Engineer: A tyrosine in a helix near the end of our target, the bacterial addiction module toxin RelE, meets phenylalanines from separate loops of an antibody Fv.

The target is: MKVNFDIELLPEAVDFLEQLEEKAREKIYYNLRKSQFVNELFKKLNDFIWEFRTLHNNKAYRLFAFWDKTAAQKILVITTHGILKKTQKTPTKEIKKAEEIRRLYLEYKLQKNQQT

The starting Fv is: VH: EVQLVESGGGLVQPGGSLRLSCAASGFDVFKYNVNWVRQAPGKGLEWVGEILNFAYKGTTHYAESVKGRFTISRDDSKNSLYLQMNSLKTEDTAVYYCARRAYRSNGTGGRESGLDPWGQGTTVTVSS VL: DIVMTQTPLSLSVTPGQPASISCKSSQSLVGSNGKSRLNWVLQKPGQSPQRLIYEASNRDSGVPDRFSGSGSGTDFTLKISRVEAEDVGVYYCMQSLSYPTFGQGTKLEIK

In silico complex, binder last:
């Protein structure tokens, strides 16, 4: 079965995952893989920012992400960072952090493409 | 296929300045933390400094021995980083390497896995 | 700074015999995930350093299985079960829990 998109984890997202207990991390990776085939656990937050959702031992984990469609033949989801939610509502500051990372990422990608 | 290539080494007098370059290919340098590591003749490896990825806005850190004299910068349009060395001392004589902090690759993320790749090194000699 | 201490600093081995290198850190290298962020780096004569082992015991791609890493926390060991001529060089342990720091290096030579 063909995957719907590839996932790239930026270093901060990897650092977050490496700080988690093994079972939580394994479940998050499983859910990331599952979301590539079926459109569950990967939800739109606003115009640009999406999140991967994982529940493990009553703890709600979120990985923030955005689409990178700058390559003609590759659809890529860039995962910016992760949090363990402490309240029901996703903190606005985390969404703004993901938006800032997206803006910088796309800016750098445009600069590199013009130099090639 | 990922590669780092250093350049800009040479002979310089004490008190002089020199700028080293580190060119990346096969990966986007702005996405990674990149380190400078040096090796004095006949000596071991010594960490010099790092520049953090774009998400940390390119924050830099330095070894105490070079703080205030060395500056790391990144030019993302050239997929390169630089080590500006000022007020050079004879004890700065070394081969200088750049090395990327690596993550284990599996398509959905990875675990931090040391420094890979390393460049071939560029030699700086500080001598009267 | 996390201080890394290697022993021995020099090792002369008859081909086919085992070799063992010890590395101690001044503080625990165990991350919050329970894994130790300890790496072994090999610098062959005239070459740049190259990753050998990461996360204490994981061999990099292309590293022969005669190399094995072990240990956790503050005490680590690199073993070569049967030393070959191509194994000569300087072996460094390196912590990557924070910005990297290196042991002094262990020079491996063939008798």
């Amino acid at each position: 079965m063909k995957v719907n998109f590839d996932i790239e984890l930026l270093p901060e997202a990897v650092d977050f995952l490496e700080q988690l207990e093994e079972k939580a991390r394994e479940k998050i990776y499983y859910n990331l893989r599952k979301s590539q085939f079926v459109n569950e656990l990967f939800k739109k937050l606003n115009d640009f920012i999406w999140e991967f959702r994982t529940l493990h031992n009553n703890k709600a984990y979120r990985l923030f992400a955005f689409w990178d469609k700058t390559a003609a033949q590759k659809i890529l989801v860039i995962t910016t960072h992760g949090i363990l939610k402490k309240t029901q509502k996703t903190p606005t500051k985390e969404i703004k952090k993901a938006e800032e990372i997206r803006r910088l990422y796309l800016e750098y990608k445009l600069q590199k493409n013009q130099q090639t | 296929e990922v590669q780092l290539v250093e350049s800009g080494g040479g002979l310089v007098q004490p008190g002089g300045s020199l700028r080293l370059s580190c060119a990346a290919s096969g990966f986007d340098v702005f996405k990674y933390n990149v380190n400078w590591v040096r090796q004095a003749p006949g000596k071991g490896l010594e960490w010099v400094g790092e520049i953090l990825n774009f998400a940390y806005k390119g924050t830099t850190h330095y070894a105490e021995s070079v703080k205030g004299r060395f500056t790391i910068s990144r030019d993302d349009s050239k997929n390169s980083l630089y080590l500006q060395m000022n007020s050079l001392k004879t004890e700065d004589t070394a081969v200088y390497y750049c090395a990327r902090r690596a993550y284990r690759s599996n398509g959905t993320g990875g675990r931090e896995s040391g420094l890979d790749p390393w460049g071939q090194g560029t030699t700086v000699t500080v001598s009267s | 700074d996390i201080v890394m201490t290697q022993t021995p600093l020099s090792l002369s081995v008859t081909p086919g015999q085992p070799a063992s290198i010890s590395c101690k850190s001044s503080q625990s290298l165990v991350g919050s995930n329970g894994k130790s962020r300890l790496n072994w780096v090999l610098q062959k004569p005239g070459q740049s350093p190259q990753r050998l082992i990461y996360e204490a015991s994981n061999r990099d791609s292309g590293v022969p299985d005669r190399f094995s890493g072990s240990g956790s926390g503050t005490d680590f060991t690199l073993k070569i079960s049967r030393v070959e001529a191509e194994d000569v060089g300087v072996y460094y342990c390196m912590q990557s829990l924070s910005y990297p720091t290196f042991g002094q290096g262990t020079k491996l030579e063939i008798k």

Analyst: That is target Tyr105, against HC Phe30 and HC Phe54. HC and LC mark the binder's heavy and light chains, each numbered sequentially, and unprefixed residues are the target's. All structures and binding outcomes here are computed rather than measured.

Engineer: Is HC Lys31→His with LC Arg37→His better, worse or a tie?

Analyst: Worse, by prediction. In the parent sequence, meaning the best design so far, HC Lys31 in CDR-H1 forms a salt bridge with Glu8, as LC Arg37 in CDR-L1 does with Glu18. The variant cannot be placed reliably, but mostly neutral histidines would probably weaken both pairings.

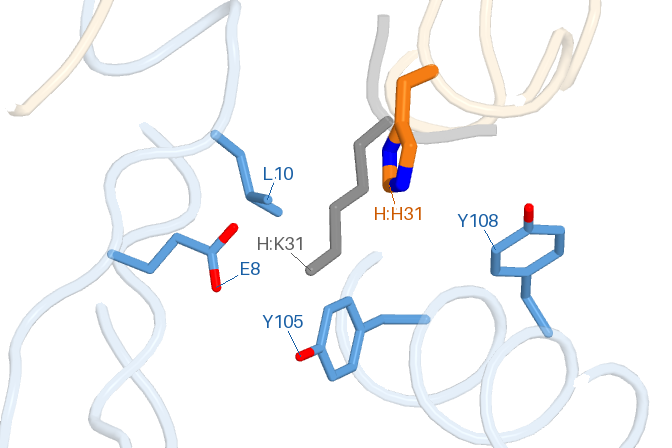
HC Lys31→His, with the old side chain gray, the new one orange, and target Glu8, Leu10, Tyr105 and Tyr108 blue. Throughout, dashed lines are the polar contacts of just the one model drawn; the description keeps to bonds found in a majority of the models.

Engineer: Do HC Phe54→Ser, Tyr56→Trp and Gly107→Asn cost us anything?

Analyst: Yes, predicted binding drops. HC Phe54 in CDR-H2 lies against Leu10, Ile101, Leu104, Tyr105 and Tyr108, while the other edited residues have little or no contact. Serine likely leaves that hydrophobic patch uncovered, though the new pose is uncertain and the edits are not separated.

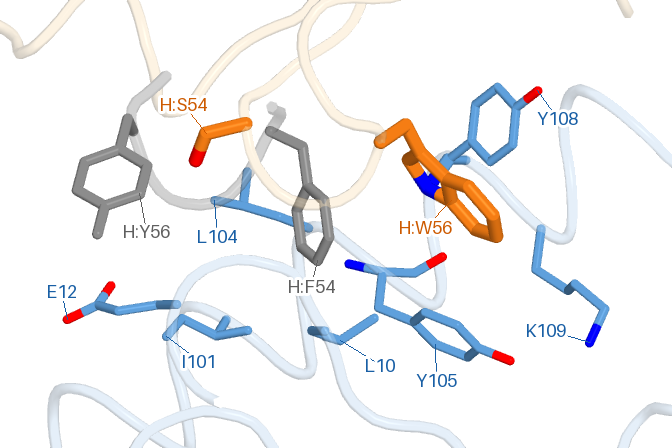
HC Phe54→Ser and Tyr56→Trp with target Leu10, Glu12, Ile101 and Tyr105.

Engineer: What is the impact of HC Tyr56→Asp with Lys57→Pro?

Analyst: Computed binding strength decreases. In CDR-H2, HC Tyr56 grazes Glu12 and Asp15, and HC Lys57 just reaches Glu100. The new contacts are unresolved, but aspartate could repel those acids, and proline could distort the loop.

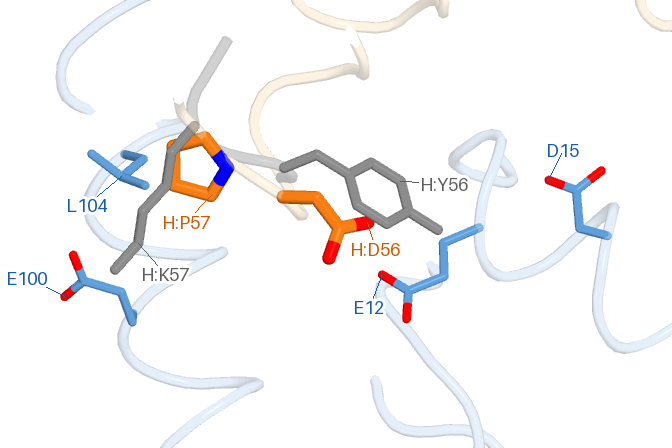
HC Tyr56→Asp and Lys57→Pro with target Glu12, Asp15 and Glu100.

Engineer: Is HC Thr108→Gln with LC Ser32→Phe predicted to strengthen or weaken binding?

Analyst: Predicted to weaken it. HC Thr108 in CDR-H3 brushes Tyr29, and LC Ser32 hydrogen-bonds to the Gln19 backbone. No dependable pose emerges, but a phenylalanine side chain cannot offer that bond.

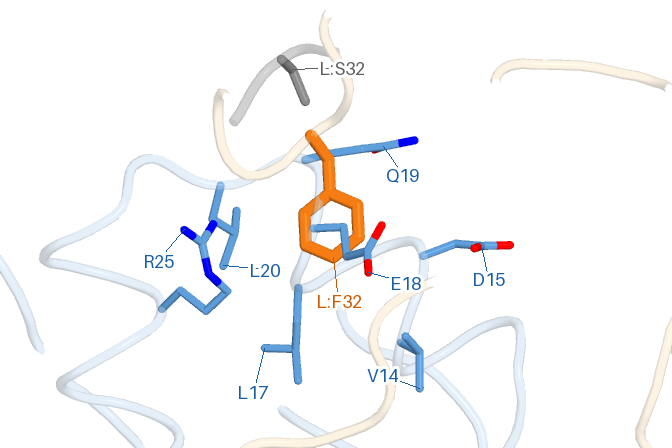
LC Ser32→Phe, overlaid on the parent's pose, with target Glu18 and Gln19.

Engineer: Briefly, HC Phe30→Val and binding?

Analyst: The edit is expected to impair it. HC Phe30 in CDR-H1 rests against Tyr105, Tyr108 and Lys109. Valine's placement is unclear, but it is probably too short to span that helix face.

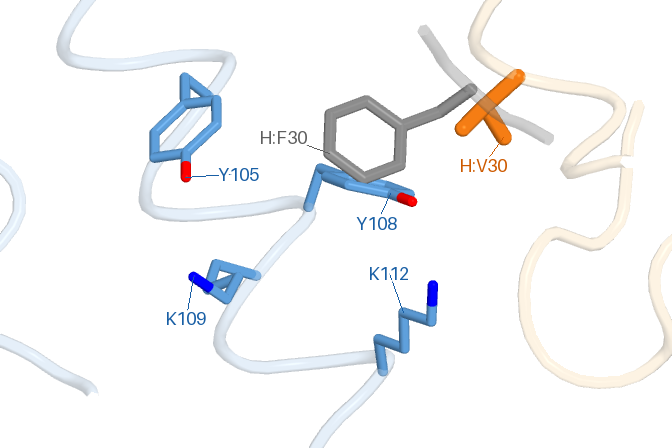
HC Phe30→Val with target Tyr105, Tyr108 and Lys109.

Engineer: Say what HC Phe27→Tyr, Phe54→Tyr and Gly110→Asn do to the interaction.

Analyst: They loosen the modelled interaction, leaving the pose in doubt. HC Phe27 has no lasting contact to lose. A hydroxyl at HC 54 may suit the hydrophobic patch poorly, or asparagine may crowd the spot where HC Gly110 skims Leu9, Val14, Glu18 and Tyr29.

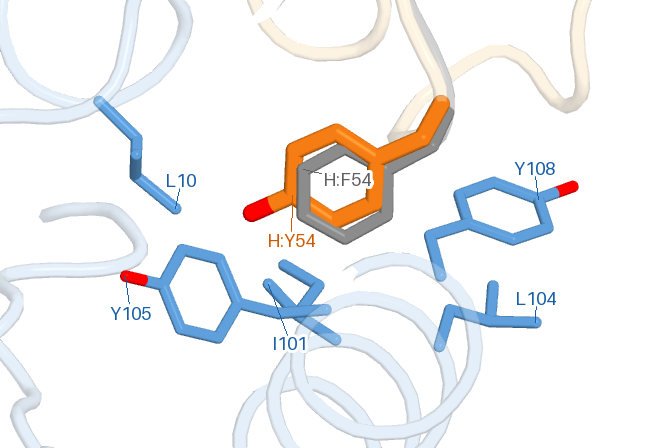
HC Phe54→Tyr with target Leu10, Ile101, Leu104 and Tyr105.

Engineer: Better, worse or a tie for HC Lys57→Ile with LC Ser32→Pro and Asn33→Thr?

Analyst: Predicted worse. LC Ser32 and LC Asn33 hydrogen-bond to the backbone of Gln19 and Glu18, respectively. With no trustworthy new pose, I can only suspect disrupted bonds there, or the lost positive charge near Glu100.

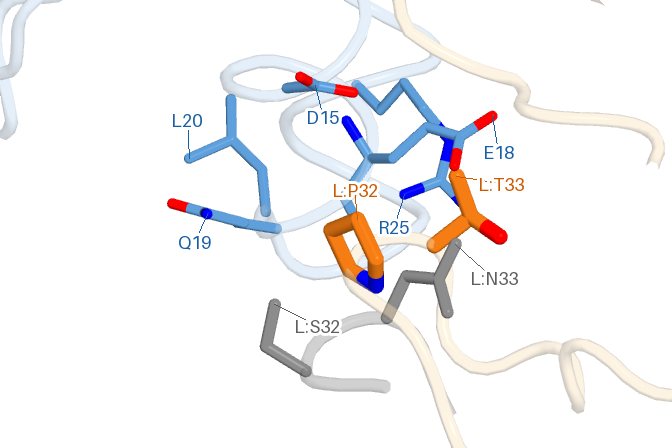
LC Ser32→Pro and Asn33→Thr, overlaid on the parent's pose, with target Glu18 and Gln19.

Engineer: Does HC Phe30→Asn cost us anything?

Analyst: Yes, computed binding falls. The new contacts are uncertain, but small, polar asparagine seems a poor substitute against Tyr105 and Tyr108. Since hydrophobic valine also loses, size or aromatic shape probably matters.

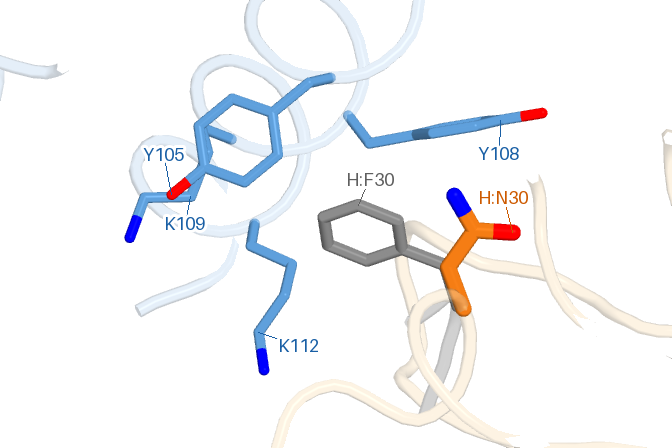
HC Phe30→Asn, overlaid on the parent's pose, with target Tyr105, Tyr108 and Lys109.

Engineer: Identify the impact of HC Tyr103→Asn with LC Asn33→Tyr.

Analyst: Predicted binding strength decreases. HC Tyr103 in CDR-H3 covers Pro11 and Val14, and LC Asn33 holds the Glu18 backbone. Lost nonpolar contact or added bulk could be responsible, but the variant's geometry is unsettled.

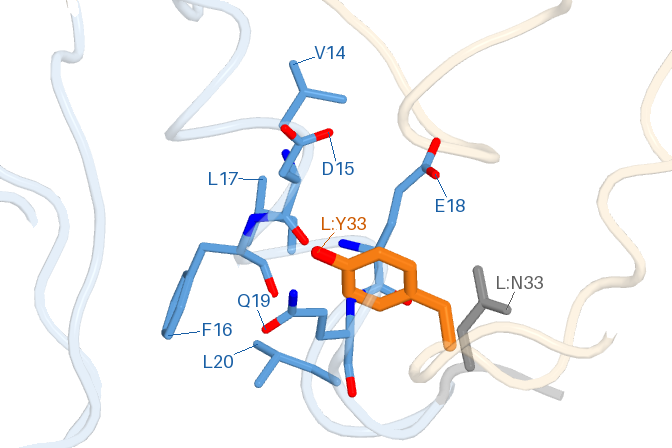
LC Asn33→Tyr, overlaid on the parent's pose, with target Asp15, Glu18 and Gln19.

Engineer: Should HC Arg111→His strengthen or weaken binding?

Analyst: It is predicted to weaken it. HC Arg111 in CDR-H3 lies along Glu18, near the like-charged Arg25. Histidine has no reliable placement, but losing reach and charge beside Glu18 may outweigh any relief from repulsion.

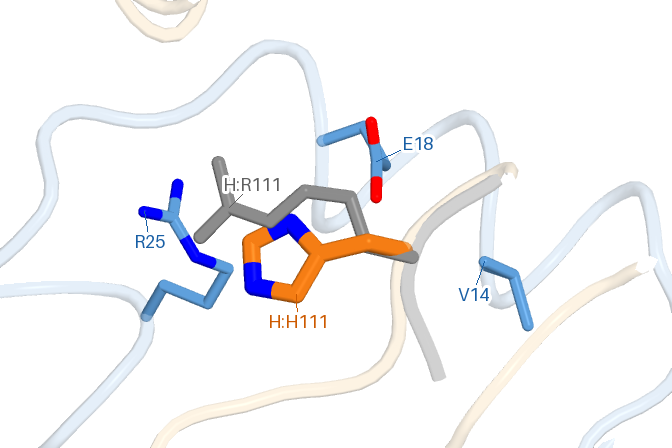
HC Arg111→His with target Val14, Glu18 and Arg25.

Engineer: Briefly, HC Leu52→Lys with Tyr56→Met?

Analyst: They improve predicted binding, giving a new parent sequence. HC Met56 settles against Glu12, which tyrosine only grazes. HC 52, also in CDR-H2, has no stable contact before or after. A flexible side chain may fit better, or added positive charge may suit this acidic area; the trial cannot distinguish them.

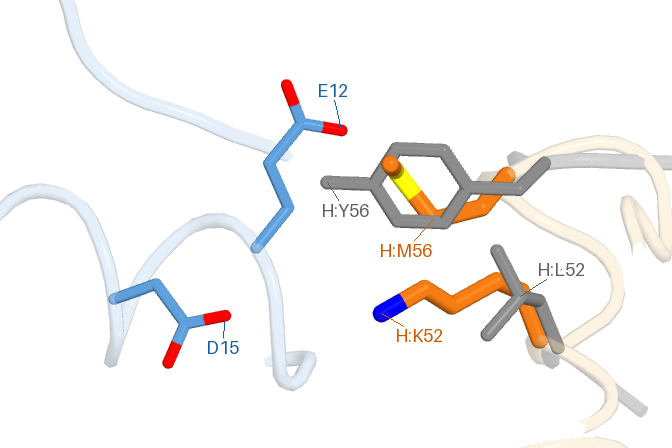
HC Tyr56→Met and Leu52→Lys with target Glu12 and Asp15.

Engineer: What does HC Lys31→Tyr do to the interaction?

Analyst: It loosens it in the prediction. Tyrosine contacts Tyr105 and hydrogen-bonds to Lys109, but gives up the Glu8 salt bridge. Framework HC Asp76 also leaves Tyr108, and HC Gly110 loses the backbone hydrogen bond it makes to Tyr29 in the parent sequence. The new contacts apparently fail to compensate.

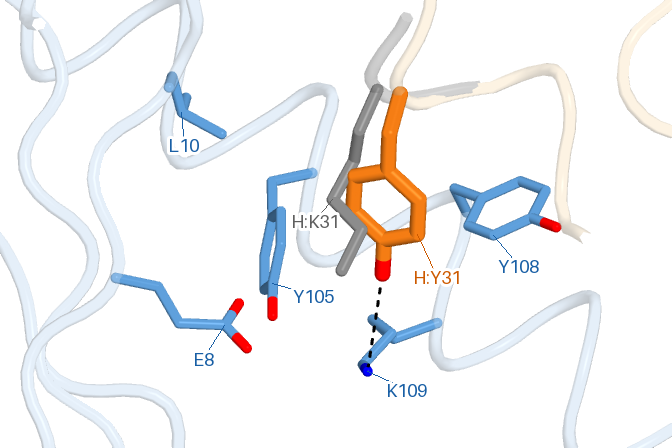
HC Lys31→Tyr with target Glu8, Tyr105 and Lys109.

Engineer: Tag HC Gly109→Phe as better, worse or a tie.

Analyst: Predicted better, and it joins the parent sequence. Glycine at this CDR-H3 position hardly reaches Tyr29, whereas phenylalanine nestles among Ile7, Leu9, Tyr29, Leu32 and Arg33. HC Thr108 shifts from Arg33 to Tyr29. Covering this largely hydrophobic surface likely explains the gain.

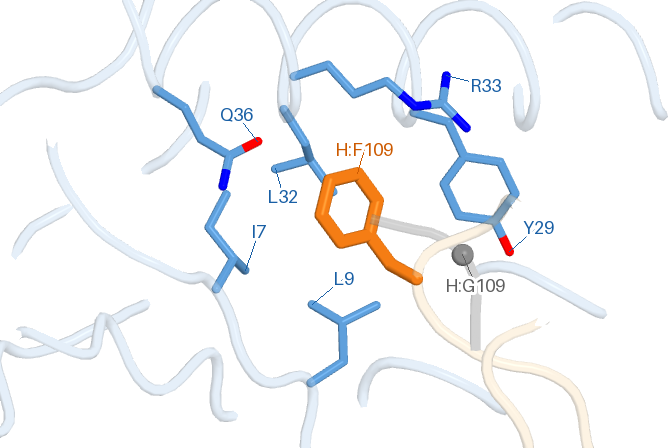
HC Gly109→Phe with target Ile7, Leu9, Tyr29, Leu32 and Arg33.

Engineer: Is there a cost to HC Phe54→Leu with Gly110→Ile?

Analyst: Yes, a large loss of predicted binding, with no credible pose. Leucine may cover the patch around Ile101 less fully, and branched isoleucine may disrupt the backbone bond from HC 110 to Tyr29. Either could dominate.

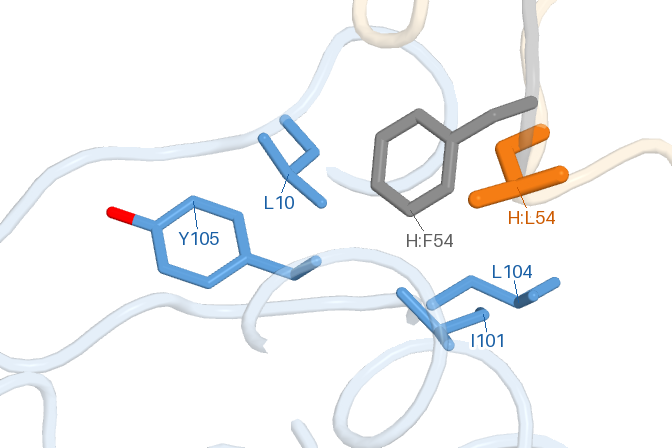
HC Phe54→Leu with target Leu10, Ile101, Leu104 and Tyr105.

Engineer: What is the impact of HC Asn33→His, Thr108→Arg and Leu115→Phe?

Analyst: Computed binding strength increases, and all three enter the parent sequence. HC His33 in CDR-H1 gains faint contact with Pro11 and Glu12. In CDR-H3, HC Arg108 gives up threonine's contact with Tyr29, and HC 115 has no firm contact either way. These contacts do not explain the gain.

It may be indirect: HC Asp28 gains a salt bridge to Lys109, HC Phe30 regains contact with Lys109, and HC Lys31 trades Leu10 for Tyr105.

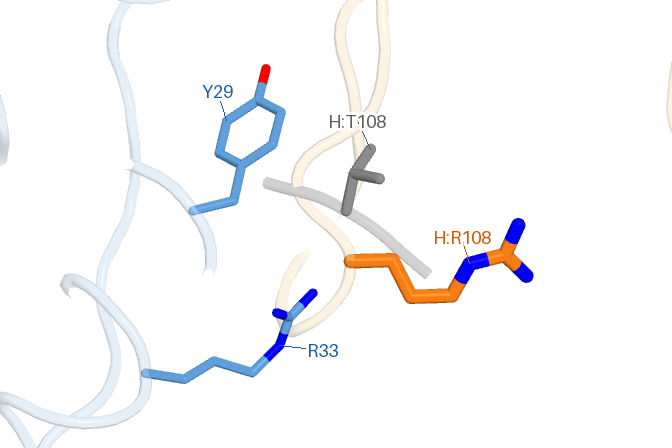
HC Thr108→Arg with target Tyr29 and Arg33.

Engineer: Do HC Asp28→Glu and Glu112→Asp with LC Arg37→Ser strengthen or weaken binding?

Analyst: They are predicted to weaken it. HC Glu28 in CDR-H1 keeps the salt bridges to Lys109 and Lys112. HC 112 loses light contact with Val14 and Glu18, and LC 37 with Glu18. Yet HC Met56 regains contact with Glu12 and LC Asn33 adds a hydrogen bond to Glu18, so the cause is unclear.

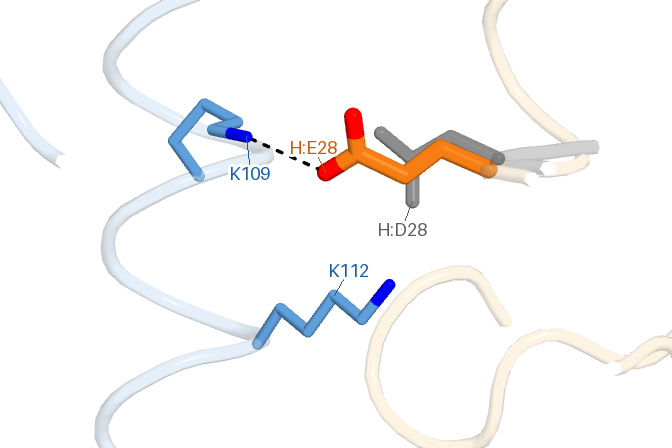
HC Asp28→Glu with target Lys109 and Lys112.

Engineer: Briefly, HC Phe54→Arg with LC Ser32→Leu and Asn33→His?

Analyst: They severely impair predicted binding, and the pose is undetermined. Arginine would bring charge into the hydrophobic patch, while the larger LC residues could upset the fit at Glu18 and Gln19. No single edit can be blamed.

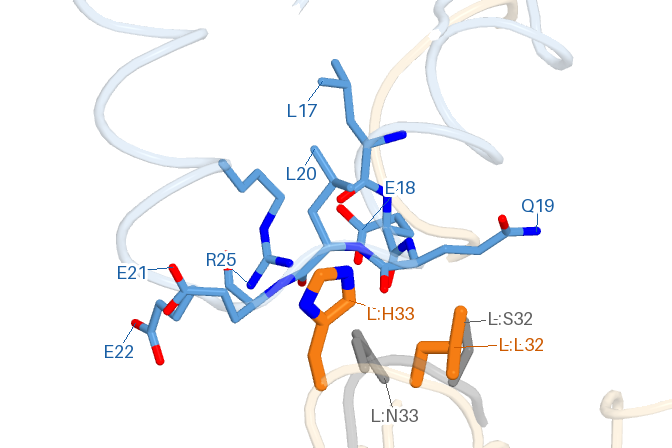
LC Ser32→Leu and Asn33→His, overlaid on the parent's pose, with target Glu18 and Gln19.

Engineer: Which design is best overall?

Analyst: The one carrying HC Asn33→His, Leu52→Lys, Tyr56→Met, Thr108→Arg, Gly109→Phe and Leu115→Phe, with LC unchanged. Its predicted binding is far better than the start's, and its interface is modelled with confidence.

Its sequence is: VH: EVQLVESGGGLVQPGGSLRLSCAASGFDVFKYHVNWVRQAPGKGLEWVGEIKNFAMKGTTHYAESVKGRFTISRDDSKNSLYLQMNSLKTEDTAVYYCARRAYRSNGRFGRESGFDPWGQGTTVTVSS VL: DIVMTQTPLSLSVTPGQPASISCKSSQSLVGSNGKSRLNWVLQKPGQSPQRLIYEASNRDSGVPDRFSGSGSGTDFTLKISRVEAEDVGVYYCMQSLSYPTFGQGTKLEIK

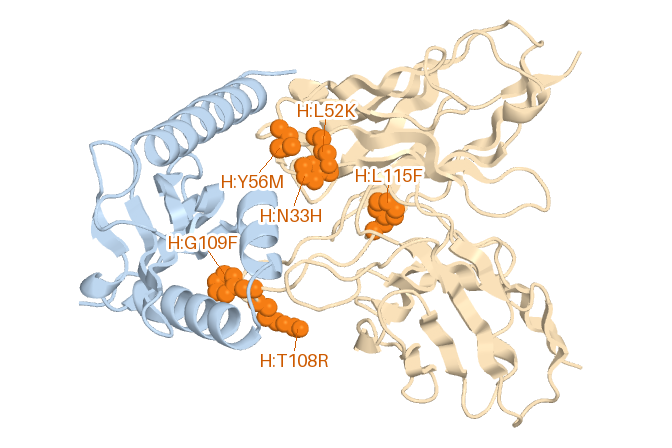
The final complex, with the target pale blue, the binder pale orange and side chains that differ from the start as orange spheres.

Engineer: What does this target want from a binder?

Analyst: The predictions favor aromatic rings on its hydrophobic surfaces: HC Phe30 against Tyr105 and Tyr108, HC Phe109 among Ile7, Leu9, Tyr29 and Leu32, HC Phe54 by Leu10, Ile101 and Leu104, and HC Tyr103 over Pro11 and Val14. Single edits support the first two, while the others rest on combined edits.

Around them, the predictions favor complementary charges: HC Lys31 at Glu8, HC Arg111 beside Glu18 and, less directly tested, HC Lys57 at Glu100 and HC Asp28 at Lys109 and Lys112. Compact residues appear to suit close approaches, with HC Gly110 at Tyr29, and LC Ser32 and LC Asn33 along Glu18 and Gln19. The predictions argue against shrinking the rings or making them more polar, removing the positive charges facing the glutamates, and adding bulk at those close approaches.